# Nanobody mutations against a Sphingomonadaceae lysozyme inhibitor LprI-like N-terminal domain-containing protein

Target: MSLMLMLAAVSVSPDCKNTSVQAELNDCAHSEFLKADRALNAQWKTTLRLFRERSPDDEARLRAAQRAWLTFRDAECEARWPFDLGVSLDKMLHINCLTNLTIERTEMLAELAKDI

Starting nanobody, numbered sequentially: QVQLVESGGGLVQAGGSLRLSCAASGFDFDFSTFYWYRQAPGKEREWVAAIIITIDVTRYADSVKGRFTISRDNAKNTVYLQMNSLKPEDTAVYYCNVIYTEEGGGYHDYWGQGTQVTVSA

The predicted pose of the binder on its target:
Amino acid sequence: MSLMLMLAAVSVSPDCKNTSVQAELNDCAHSEFLKADRALNAQWKTTLRLFRERSPDDEARLRAAQRAWLTFRDAECEARWPFDLGVSLDKMLHINCLTNLTIERTEMLAELAKDI
Amino acid sequence: QVQLVESGGGLVQAGGSLRLSCAASGFDFDFSTFYWYRQAPGKEREWVAAIIITIDVTRYADSVKGRFTISRDNAKNTVYLQMNSLKPEDTAVYYCNVIYTEEGGGYHDYWGQGTQVTVSA
Repeated sequence: MSLMLMLAAVSVSPDCKNTSVQAELNDCAHSEFLKADRALNAQWKTTLRLFRERSPDDEARLRAAQRAWLTFRDAECEARWPFDLGVSLDKMLHINCLTNLTIERTEMLAELAKDI
Repeated sequence: QVQLVESGGGLVQAGGSLRLSCAASGFDFDFSTFYWYRQAPGKEREWVAAIIITIDVTRYADSVKGRFTISRDNAKNTVYLQMNSLKPEDTAVYYCNVIYTEEGGGYHDYWGQGTQVTVSA
């Protein structure tokens, strides 16, 4: 067994419904963000393809909107809970903010793909 | 391909200054966060400073606040660490680290090779 497999076997995922340990809560928040990020990526590919098939100008407008949204997401969550080091409630809330905005953007991209 | 080219390390006497550079290529600089880490012999790697390029926000470890400044030059796709009032305790290998994303999401992590900083008494 490789050292990586040994570490993975020791690093048991926390029970996110039953933990009150802040480090575990932050790991759980990060995991939820990664799920939202993967869903965003999947929807982005679909919506982008549909816009690109319509015209290069439509693709460029969608890319411009997405870049503006990335900046907004980062700025909003920094304003609400400034990013900091270590294990903290504020870091968890910052990650949850990113997740919620990412889920909402995924829904917006799905709406844009509807009725094309 | 992604590249991070670190430079500016060296030997300096206590109270002196150095400026580290991290020249980046191969990704969208505007959607990235840069970190400086350091590792002294026999110690764990520790975070020193960060800059969130997208929103121009900087953060510092308590041990370096007021002495170190992280900055960027977008035209050169380069991040700097200005280190003033250096102490022997600042002796370490300094690493540039970047996390960058693309329009569709996904986060990519890349590390430089490190540059030695030695502060003599």

All structures and effects on binding are computed predictions, not measurements.

## Mutant 1

With G to R at nanobody position 105, predicted binding falls far below that of the template (the best design so far). G105 in CDR3 only grazes target D37, yet the mutant cannot be placed reliably. Arginine may crowd the loop or restrict its backbone.

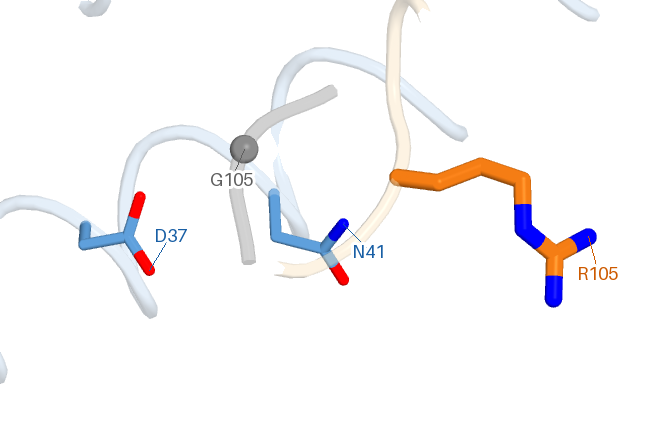
G to R at position 105, overlaid on the template's pose near target D37 and N41, with old side chains gray, new ones orange and target residues blue. The close-ups each come from a single predicted structure, whose polar contacts are dashed; a bond that most other predictions lack is treated as absent in the text.

## Mutant 2

This mutant combines R to Y at position 59 with G to L at position 104, and its predicted affinity is much lower. In the template, R59 in CDR2 forms a salt bridge with target E78, contacts P82 and hydrogen-bonds to the F83 backbone, while the G104 backbone bonds to target N41. No dependable pose emerges, and either mutation could be responsible.

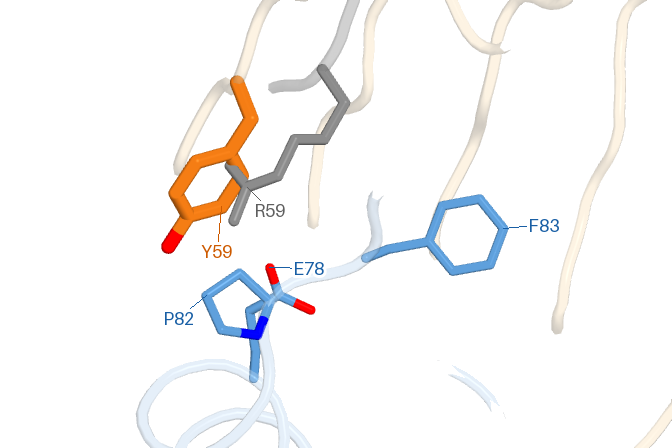
R to Y at position 59, near target E78, P82 and F83.

## Mutant 3

In the mutant with E to G at position 103, predicted recognition is far poorer than in the template. E103 in CDR3 pairs with target R63 and R67, lies against W44 and bonds to Q66 through its backbone. Glycine leaves the pose uncertain, suggesting that the acidic side chain is an anchor.

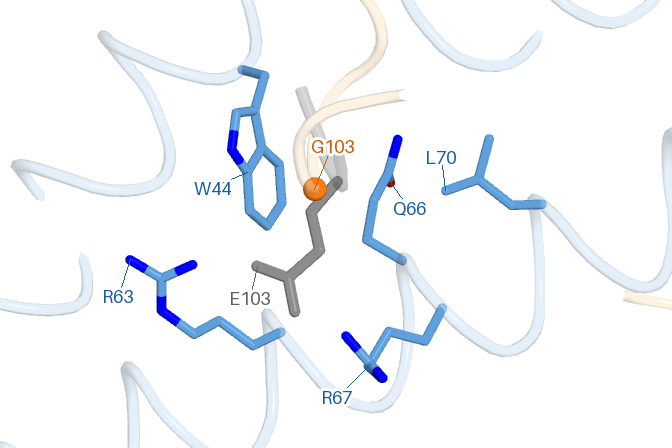
E to G at position 103, near target W44, R63, Q66 and R67.

## Mutant 4

With Y to V at position 35 and V to R at position 57, binding is presumably enhanced. Y35 in CDR1 only brushes target F83, whereas V35 makes a hydrophobic contact with L85. In CDR2, R57 turns simple contact with target E78 into a salt bridge, and T54 settles against target D74. Either mutation may help, and both enter the template.

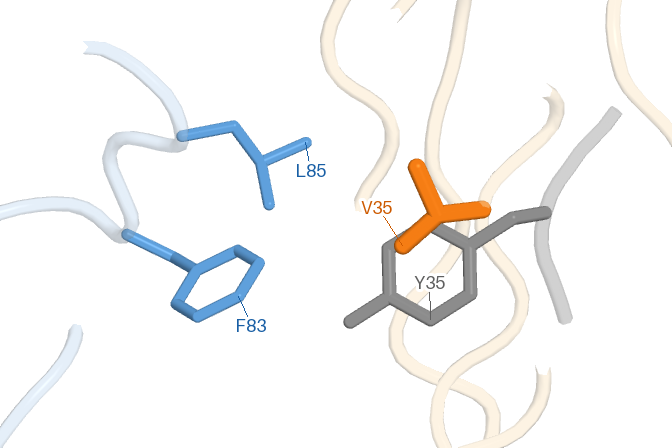
Y to V at position 35, near target F83 and L85.

## Mutant 5

E to V at position 103 with G to S at position 105 gives much lower predicted affinity. V103 touches target W44 and Q66 but cannot pair with the arginines, and S105 merely skims N41. The pose shifts, breaking the G104 backbone bond to the target N41 backbone and the G106 bond to D37. Lost charge pairing and a disturbed loop may both contribute.

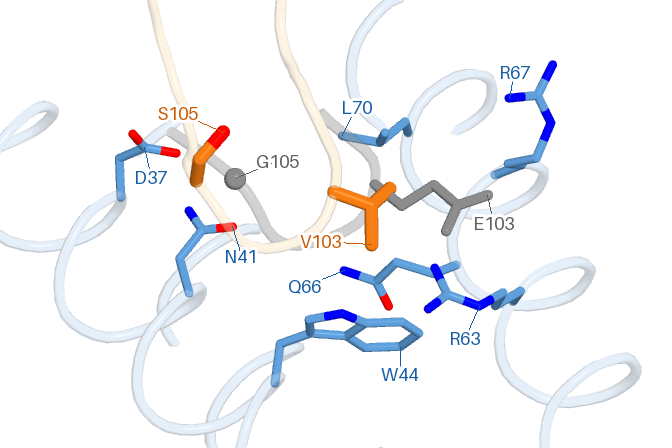
E to V at position 103 and G to S at position 105, near target N41, R63 and R67.

## Mutant 6

With F to W at position 31, modelled recognition is poorer than in the template. Both rings rest on target R67 and L70. Nanobody A50 gains contact with target F83, but D28 loses its salt bridge to R67, so the larger ring may disturb its CDR1 neighbor.

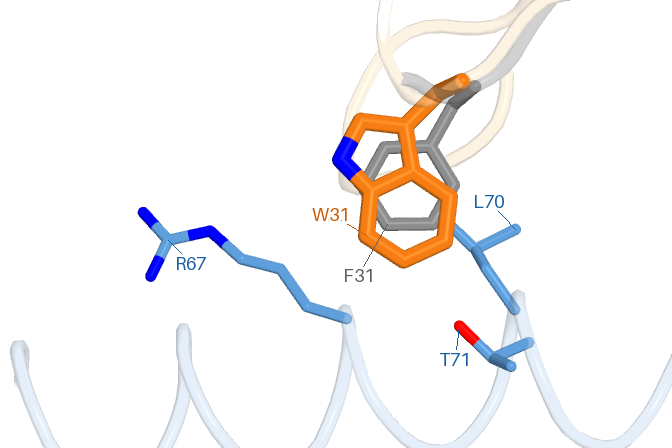
F to W at position 31, near target R67 and L70.

## Mutant 7

With I to Y at position 52 and T to E at position 54, binding is presumably reduced. I52 rests on target F83, but Y52 finds no lasting partner. E54 bonds to target T71 instead of D74, whose charge may repel it. Neighboring I55 also loses target D74, A75 and E78, loosening the modelled CDR2 grip.

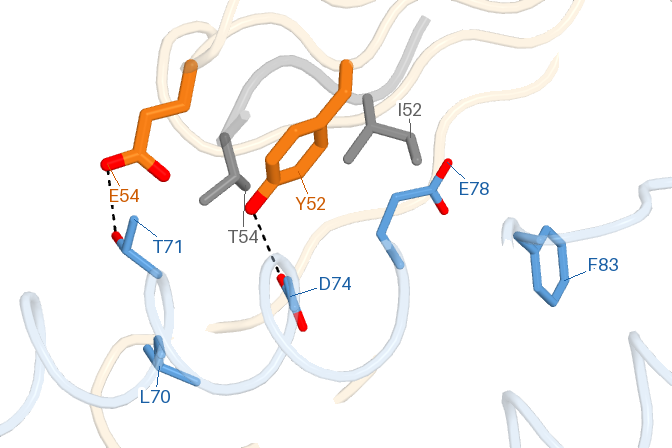
I to Y at position 52 and T to E at position 54, near target T71, D74 and F83.

## Mutant 8

D to E at position 28 with R back to V at position 57 gives higher predicted affinity. E28 does not hold the salt bridge D28 made with target R67, and V57 touches target E78 without pairing charges. Nanobody A50 and R59 gain packing against target F83, which may compensate, though the contacts do not clearly explain the gain. Both mutations join the template.

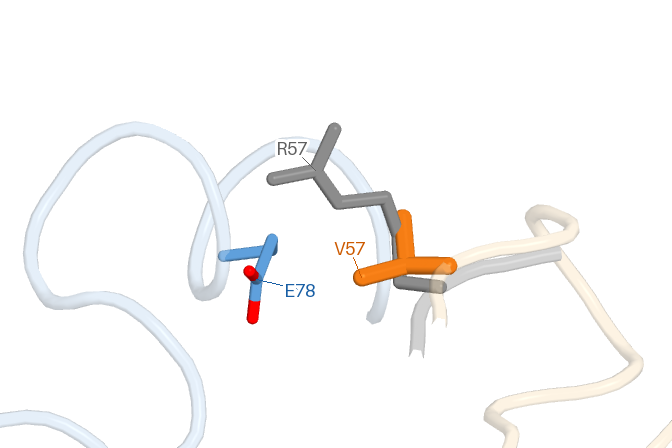
R to V at position 57, near target E78.

## Mutant 9

With G to Y at position 104 and G to A at position 106, predicted recognition is far poorer. Y104 abandons the backbone bonds to target N41 for contacts with Q66, R67 and L70, and A106 loses the bond to target D37. Nanobody E103 loses target W44 and Q66, and T101 loses L70. The ring seems to intrude on its neighbors' sites.

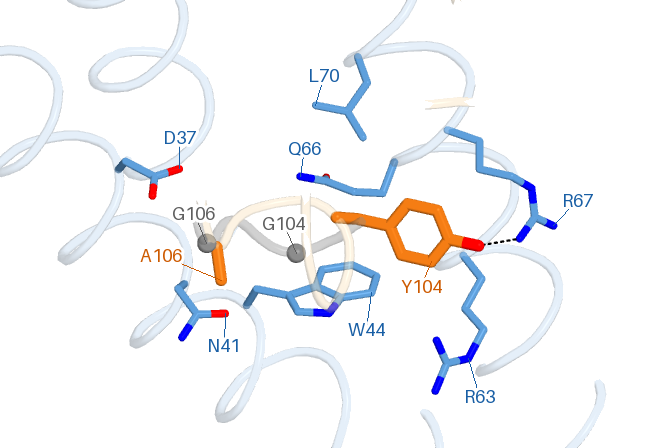
G to Y at position 104 and G to A at position 106, near target D37, N41 and R67.

## Mutant 10

With G to N at position 104 and G to H at position 106, binding is presumably much reduced. N104 still bonds to target N41 and H106 to D37, but the glycines' backbone bonds are gone. N104 meets target W44 as E103 leaves it, and T54 loses packing on target D74. These replacement bonds appear to be poor substitutes.

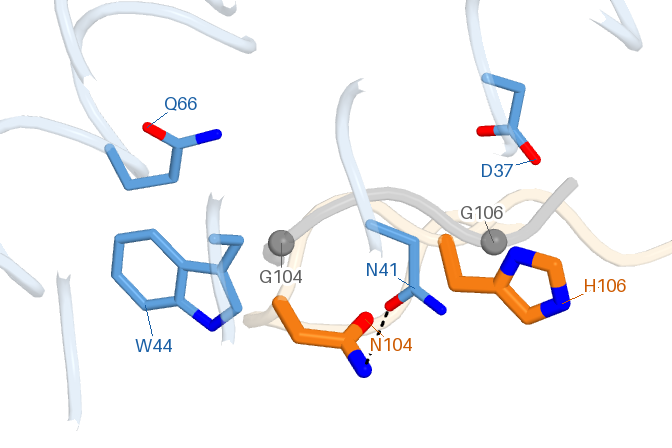
G to N at position 104 and G to H at position 106, near target D37, N41 and W44.

## Mutant 11

I to K at position 52 gives higher predicted affinity. Lysine keeps isoleucine's contact with target F83, adds one with D74 and hydrogen-bonds to H94. Its flexible chain probably lies along the ring while placing a positive tip near the acidic D74. K52 enters the template.

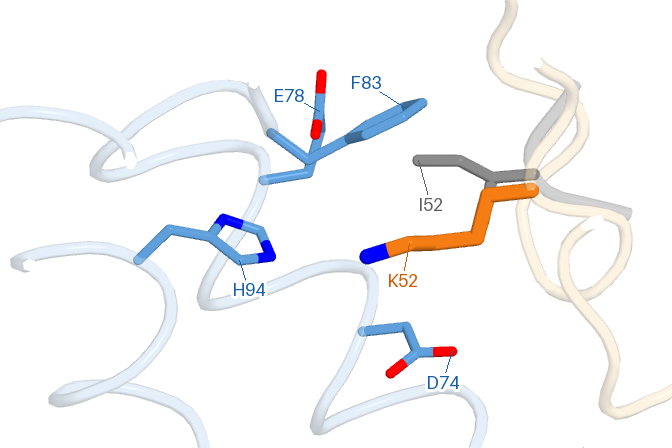
I to K at position 52, near target D74, F83 and H94.

## Mutant 12

With G to F at position 104, predicted recognition is poorer than in the template. The ring contacts target W44, Q66, R67 and L70, but the backbone bonds from position 104 to N41 and from E103 to Q66 disappear. Extra packing apparently cannot repay their loss.

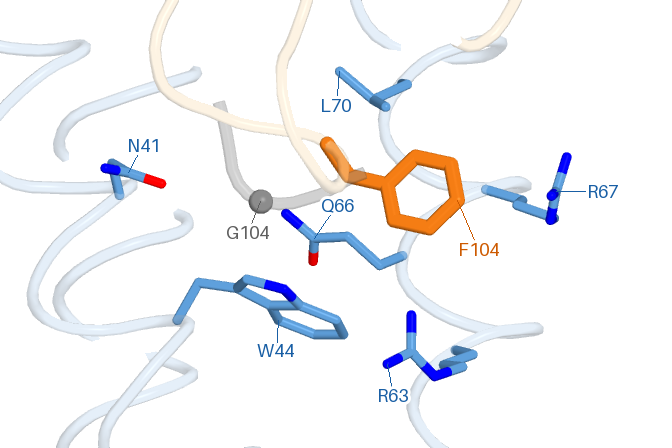
G to F at position 104, near target N41, W44, Q66, R67 and L70.

## Mutant 13

With F to L at position 31 and E to H at position 103, binding is presumably reduced. L31 retains contact with target R67 and L70. H103 touches target W44 and R67 without either salt bridge, and G104 loses a bond to N41. The missing charge is the likelier cause, although neither mutation is tested alone.

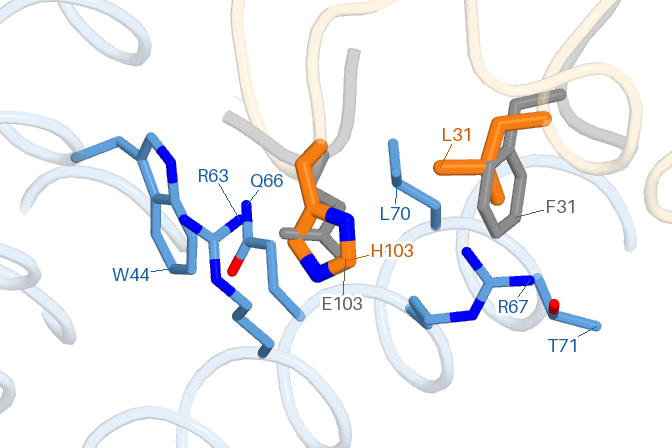
F to L at position 31 and E to H at position 103, near target R63, R67 and L70.

## Mutant 14

G to A at position 106 gives similar predicted affinity, and the template keeps glycine. The backbone bond to target D37 survives, so a methyl group seems to fit. This points toward Y104 as the main problem in mutant 9, although the template has since changed.

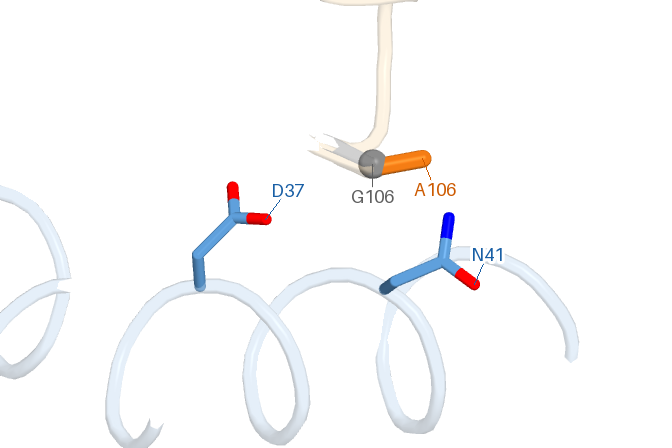
G to A at position 106, near target D37 and N41.

## Mutant 15

With G to A at position 104 and Y to S at position 107, predicted recognition is poorer. A104 touches target W44 but loses the N41 bonds. S107 keeps a backbone bond to target D37 while giving up tyrosine's packing on H30, F33 and L34. Either loss could account for the decline.

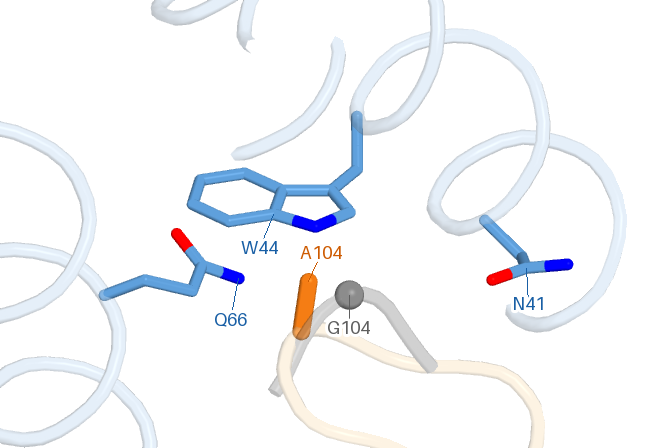
G to A at position 104, near target N41, W44 and Q66.

## Mutant 16

With V to I at position 57 and G to D at position 105, binding is presumably much reduced. I57 contacts target E78 and F83 as valine does. D105 hardly reaches the target, yet the backbone bonds from E103 to target Q66 and from G106 to D37 vanish. Disruption of CDR3 is the more plausible cause.

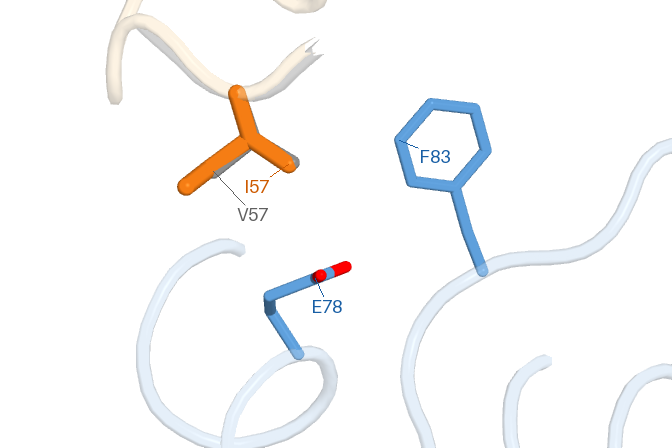
V to I at position 57, near target E78 and F83.

## What the target favors

The best design is mutant 11, predicted to bind far better than the start: QVQLVESGGGLVQAGGSLRLSCAASGFEFDFSTFVWYRQAPGKEREWVAAIKITIDVTRYADSVKGRFTISRDNAKNTVYLQMNSLKPEDTAVYYCNVIYTEEGGGYHDYWGQGTQVTVSA

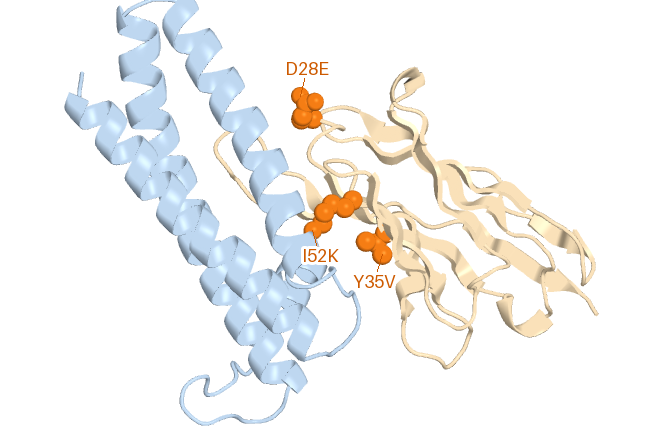
The final complex, with the target pale blue, the nanobody pale orange and side chains differing from the start as orange spheres.

It carries D to E at position 28, Y to V at position 35 and I to K at position 52. In its confidently modelled interface, E28 does pair with target R67.

In CDR3, the predictions favor glutamate at 103 against target R63 and R67, and glycines at 104 and 105, probably to preserve the backbone bonds to the target. Position 106 accepts glycine or alanine, and aromatic Y107 covers target H30, F33 and L34.

Elsewhere, they favor phenylalanine over tryptophan at 31, with V35 and framework W47 against target L85. CDR2 meets target D74, E78, F83 and H94 with positive K52 and R59, small polar T54, and hydrophobic I55 and V57.

The changes to avoid are removing the charge at 103, adding side chains at 104 or 105, and pairing tyrosine at 52 with glutamate at 54.